Biochemist: The target is an SMP domain-containing protein from Sordariomycetidae.

Target sequence: MSTTEQQQLPSREELQQRAVEGHPITTDEVSKIAKTEAELTDGRGPIAGGVAATAQSLKAKQEHFIEVASEVSHKPVNEVTREDAAAVESAEARLLGHRPPKGSTAATIQSIADKNERLMSETKEES

Starting nanobody, numbered sequentially along the chain: QVQLQESGGGLVQAGGSLRLSCAASGNISGIGSMGWYRQAPGKEREFVAAIAGDRFTLYADSVKGRFTISRDNAKNTVYLQMNSLKPEDTAVYYCASMDDDYWGQGTQVTVSS

Co-folded model of the target and the binder:
Amino acid sequence: MSTTEQQQLPSREELQQRAVEGHPITTDEVSKIAKTEAELTDGRGPIAGGVAATAQSLKAKQEHFIEVASEVSHKPVNEVTREDAAAVESAEARLLGHRPPKGSTAATIQSIADKNERLMSETKEES
Amino acid sequence: QVQLQESGGGLVQAGGSLRLSCAASGNISGIGSMGWYRQAPGKEREFVAAIAGDRFTLYADSVKGRFTISRDNAKNTVYLQMNSLKPEDTAVYYCASMDDDYWGQGTQVTVSS
């Protein structure tokens, strides 16, 4: 039997990168990782800080981030606020493990919120 | 500094499609968040779509399901595929670098009934 992709554990970095890129980490995938990790540890099951635990944590953080971002994206865009951006930033930072950088979802929503605030100020002054 | 160049605008009938392109040049290292805004005559400029990284996308409610933003990192180009166009989609469409607050000059999209 070949020792190819079905018998290898992804690295934590690979899982992190996939989650950040928006590729879903599925329940089936976590289960397969957990089984493979248990086989490599002679059936002792997932270990604290192991690949399966990392995958489960990333899956949960990804799902939360998507939920928070989705709620913002369902608002009328002209009603997106800096508070909305902060909520997305918090969820994204948990997923990334650090402050969201340029090009992130949180940075994008922040830019939208800032532009909304500027437009609202201009409209108010004209009225 | 980043320079943005839009193309692909034009006149199309309702129900039709257009694909907008935005080519980025200059100091584009690290740009990950690109977006599209539009401004119709007599209306406020509004968000249309944004892409962060390779696959993370956000859309305004009015365009969800009809518009698709994508990017080709090798060409430093962001696309907006606009399907099922409606007269209310008529506007000047602006490409934006969200992180650096750079804007293109805009491309006119006109959807006739």

Structural biologist: All the structures and binding outcomes here come from computation, and none from measurement.

Biochemist: What does S33F, in the nanobody's CDR1, do?

Structural biologist: The modelled interaction gets weaker. S33 rests against the target's G103 and hydrogen-bonds to its T108, whereas the mutant cannot be placed reliably. Phenylalanine removes the hydroxyl and adds a ring that probably has no room.

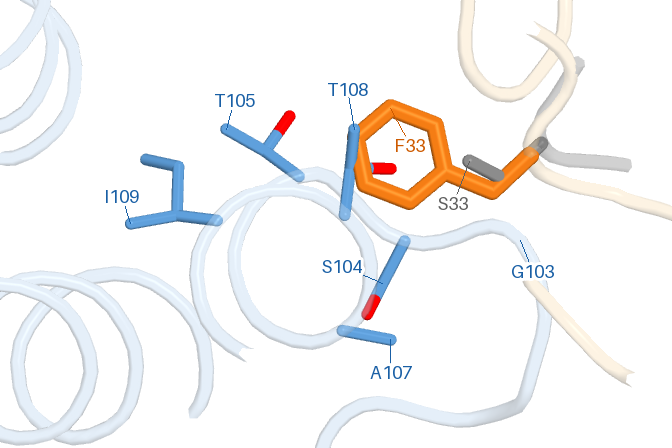
S33F overlaid on the earlier design's pose near target G103 and T108, with the old side chain gray, the new one orange and target residues blue. Dashes in these pictures mark polar contacts in a single prediction; a bond that most other predictions lack is treated as absent in the text.

Biochemist: And F56L, in CDR2?

Structural biologist: It comes out behind in the prediction. The F56 ring lies against the target's F65, A69 and T105, and with leucine the binding position becomes uncertain. Leucine is also hydrophobic, but may cover this patch less well.

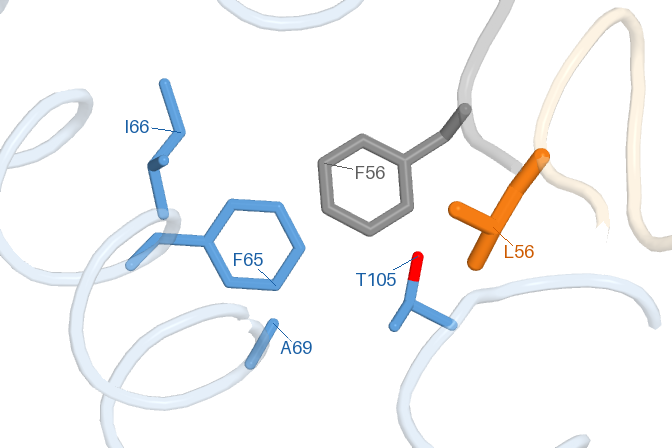
F56L beside target F65, I66, A69 and T105.

Biochemist: How about D54H, in the same loop?

Structural biologist: The modelled interaction gets stronger. D54 only grazes the target's E21, while histidine settles against it, and the nanobody's G53 gains a backbone-to-backbone hydrogen bond with target G103. Removing a negative charge beside a glutamate plausibly helps. This becomes the best design so far.

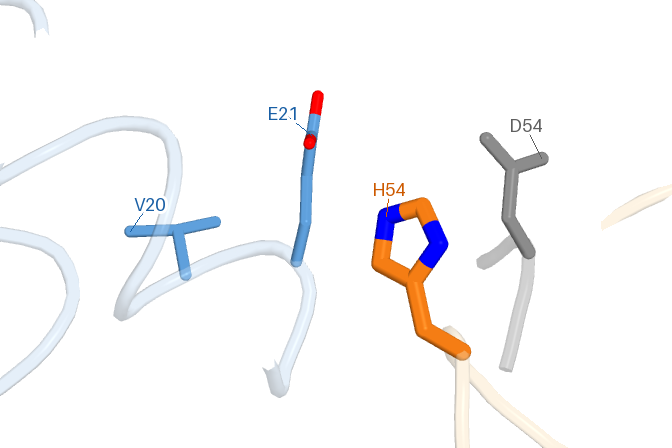
D54H beside target V20 and E21.

Biochemist: With H54 in place, what about F56N?

Structural biologist: That mutant falls far behind in the prediction. F56 now covers the target's A69, T105 and I109, but asparagine yields no dependable arrangement. A small polar amide seems a poor partner for this largely nonpolar helical surface.

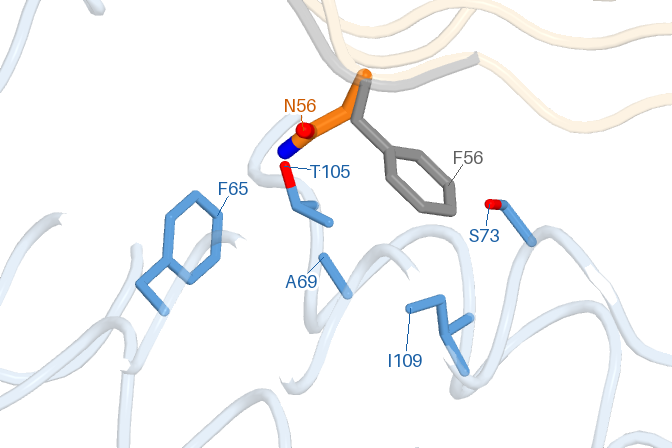
F56N overlaid on the earlier design's pose near target A69, T105 and I109.

Biochemist: And F56L on this background?

Structural biologist: The modelled interaction is much weaker. The ring that meets target A69, T105 and I109 is gone, and again the placement is uncertain. Hydrophobicity alone apparently isn't enough.

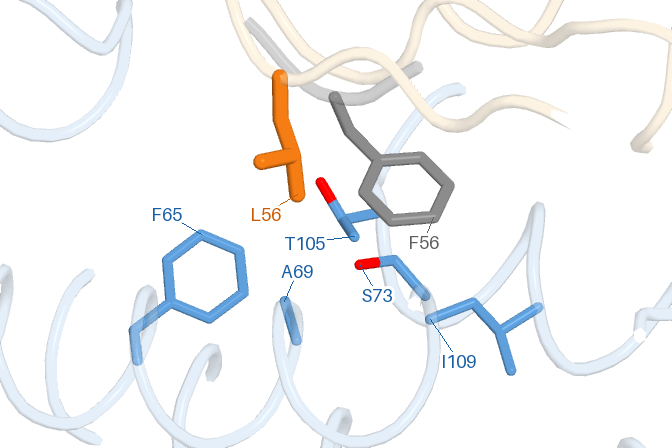
F56L beside target F65, A69, T105 and I109.

Biochemist: What happens with D99E, in CDR3?

Structural biologist: It comes out ahead in the prediction. Like aspartate, glutamate lies against the target's K102 and hydrogen-bonds to the G103 backbone, but it also reaches A107. The extra methylene probably adds reach while preserving the charge near that lysine. Elsewhere, the nanobody's G30 backbone gains a hydrogen bond to target K102, its H54 meets target V20, and its F56 meets target S73. The best design so far now carries D54H+D99E.

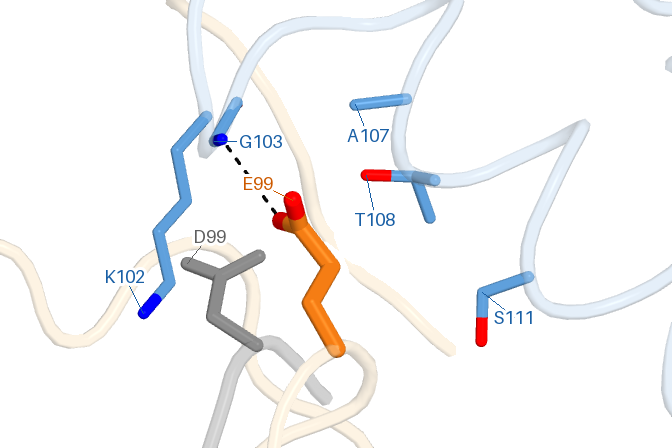
D99E beside target K102, G103 and A107.

Biochemist: What does S33R do to that design?

Structural biologist: It greatly weakens the modelled interaction. Serine nestles against the target's T108 and hydrogen-bonds to it, while the arginine mutant has no trustworthy placement. A long, charged side chain is likely hard to accommodate here.

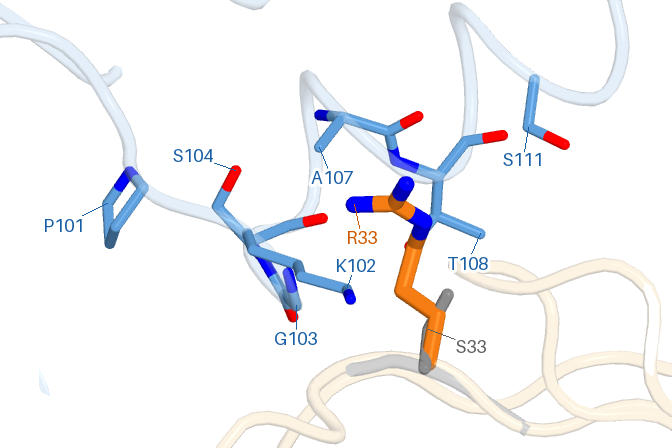
S33R overlaid on the earlier design's pose near target K102, G103 and T108.

Biochemist: And the uncharged S33Q?

Structural biologist: It lands far behind in the prediction. Glutamine touches the target's G103 but gives up serine's hydrogen bond and packing with T108. The backbone hydrogen bonds from nanobody G30 to target K102 and from nanobody M98 to target K115 also disappear, suggesting that the extra length disturbs the surrounding fit.

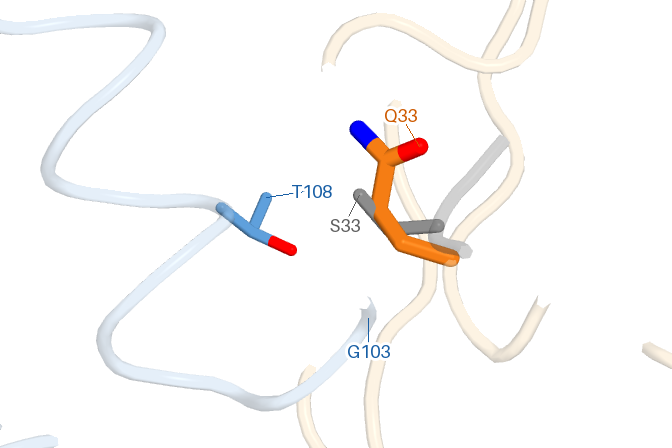
S33Q beside target G103 and T108.

Biochemist: What about S33T, which keeps a hydroxyl?

Structural biologist: The modelled interaction is again much weaker. Serine's snug fit against target T108 gives way to an uncertain complex. Threonine adds only a methyl group, so I infer that space or hydrogen-bond geometry is very restricted.

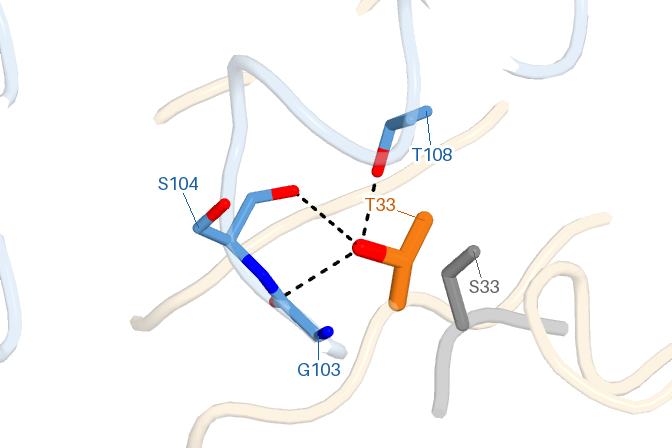
S33T beside target G103, S104 and T108.

Biochemist: How does F56M fare?

Structural biologist: Far behind in the prediction. Methionine keeps the contacts with target A69 and T105 but loses those with S73 and I109, and the nanobody's L58 comes away from target V77. A flexible chain apparently cannot replace the broad, rigid ring.

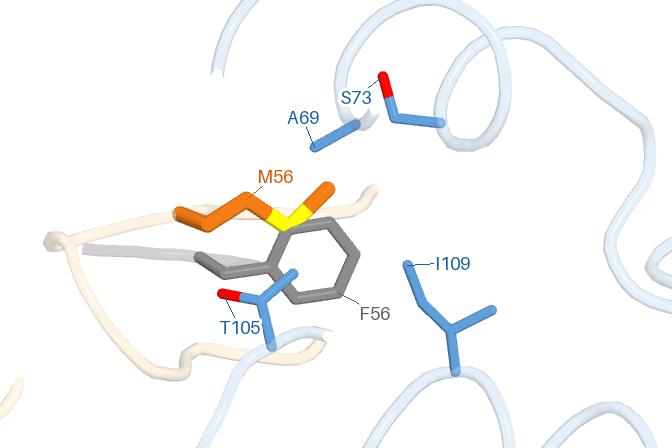
F56M beside target A69, S73, T105 and I109.

Biochemist: And L58V, further along CDR2?

Structural biologist: The modelled interaction weakens. Leucine sits against the target's S73 and V77, whereas valine only brushes V77 and I112. It is probably too short to bridge the gap.

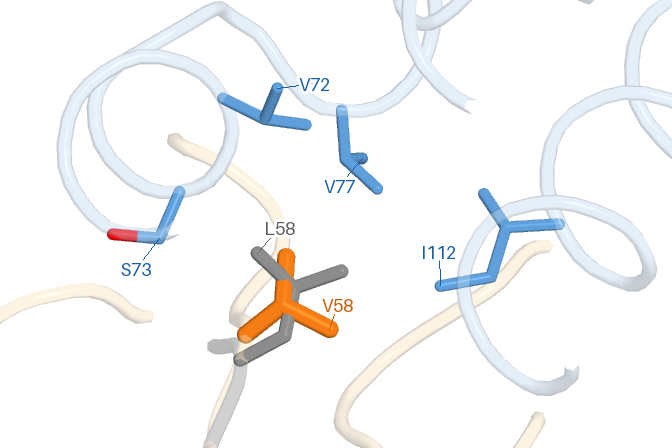
L58V beside target S73, V77 and I112.

Biochemist: What about its neighbour, with Y59H?

Structural biologist: The prediction is about level, so tyrosine stays. Either ring merely skims the target's V77. The nanobody's M98 gains contact with target T108 while its Y37 loses packing against target K115, changes that may offset each other.

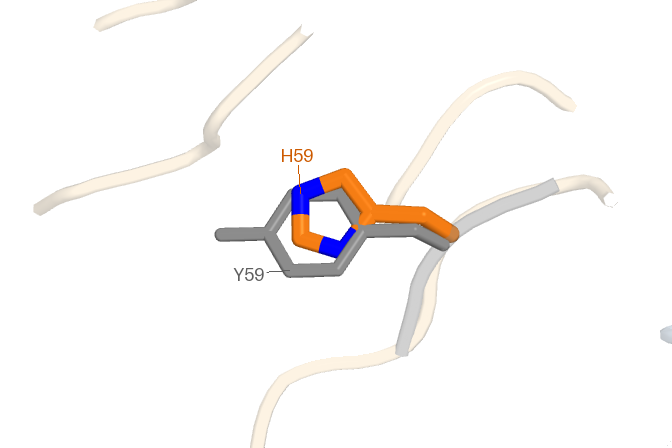
Y59H, with no target residue close enough to be drawn.

Biochemist: And I31V, in CDR1?

Structural biologist: The modelled interaction is essentially unchanged, and isoleucine is kept. I31 hardly reaches the target's K102, and valine makes no consistent contact, so there seems little to lose.

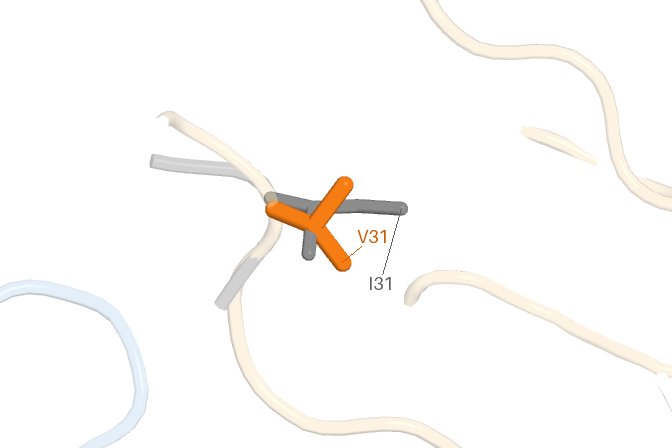
I31V, with no target residue near enough to be shown.

Biochemist: What does S33Y give?

Structural biologist: A much weaker modelled interaction. Serine's close hydrogen bond to target T108 is replaced by a complex too uncertain to interpret. Tyrosine has a hydroxyl, but at the far end of a ring that presumably doesn't fit.

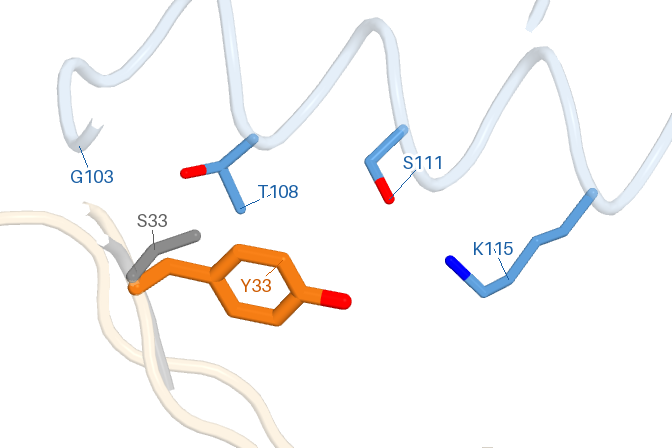
S33Y overlaid on the earlier design's pose near target G103, T108 and S111.

Biochemist: How about L58F?

Structural biologist: It trails in the prediction. Phenylalanine keeps target S73 and trades V77 for I109 and I112. The nanobody's A52 and F56 gain target T105 and F65 respectively, but its F56 loses target S73 and I109, and its H54 loses target V20. The larger ring seems to push CDR2 into a less favorable fit.

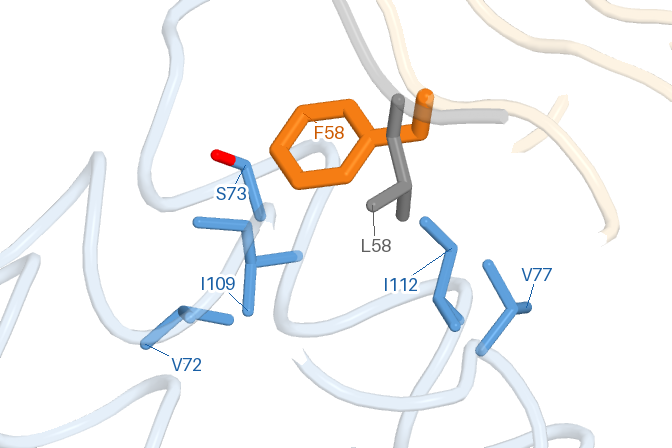
L58F beside target S73, V77, I109 and I112.

Biochemist: And M98V, in CDR3?

Structural biologist: This strengthens the modelled interaction and is carried forward. Methionine lies against the target's I112, with backbone hydrogen bonds to S111 and K115. Valine lies against T108 instead and keeps the bond to K115 but not S111, while the nanobody's Y37 loses its packing on target K115. A compact side chain may sit more easily against this helix, though the contacts don't explain the gain.

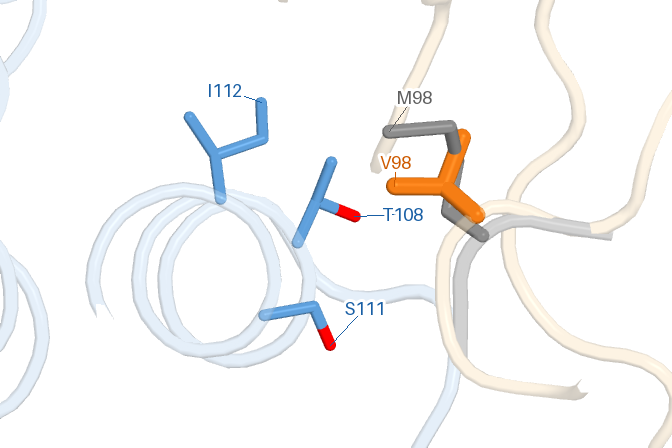
M98V beside target T108, S111 and I112.

Biochemist: With V98 present, how does L58F do?

Structural biologist: It comes out behind the best design so far in the prediction. Leucine touches target S73 and V77, while phenylalanine spreads across V72, S73, I109 and I112. The nanobody's A52 gains target T105, and its F56 gains target F65 and I66. However, its F47 loses target I112, its H54 loses target V20, and its G53 loses the backbone bond to target G103. Extra local contact apparently costs fit elsewhere.

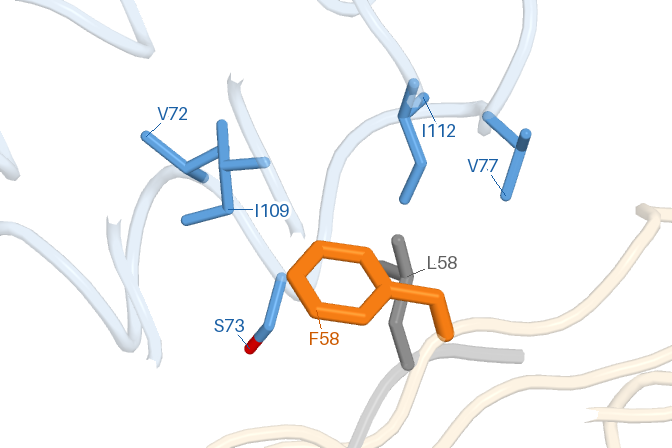
L58F on the V98 background, beside target V72, S73, I109 and I112.

Biochemist: Which design is best overall?

Structural biologist: The one carrying D54H+M98V+D99E. It finishes far ahead of the start in the prediction, with a confidently modelled interface.

Final sequence: QVQLQESGGGLVQAGGSLRLSCAASGNISGIGSMGWYRQAPGKEREFVAAIAGHRFTLYADSVKGRFTISRDNAKNTVYLQMNSLKPEDTAVYYCASVEDDYWGQGTQVTVSS

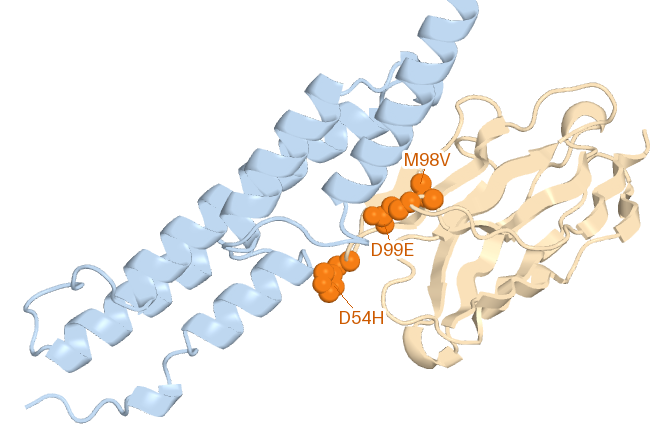
The whole final complex, with the target pale blue, the nanobody pale orange and the side chains changed by D54H+M98V+D99E as orange spheres.

Biochemist: So what does this target want from a binder?

Structural biologist: The predictions favor serine at nanobody position 33, hydrogen-bonded to target T108. They favor phenylalanine at 56, across target A69, S73, T105 and I109, and leucine at 58, against target S73 and V77. At 54, histidine is preferred to aspartate beside target V20 and E21.

In CDR3, they favor compact valine at 98 against target T108 and glutamate at 99 reaching target K102, G103 and A107. The nanobody's D100 forms a salt bridge with target K102, its F47 covers target V77 and I112, and its Y37 hydrogen-bonds to target K115, though these positions remain unvaried. Positions 31 and 59 seem indifferent to the substitutions tried.

The predictions argue against anything larger than serine at 33, even threonine, against smaller, nonaromatic side chains at 56, and against either shortening the leucine at 58 or replacing it with a bulky ring.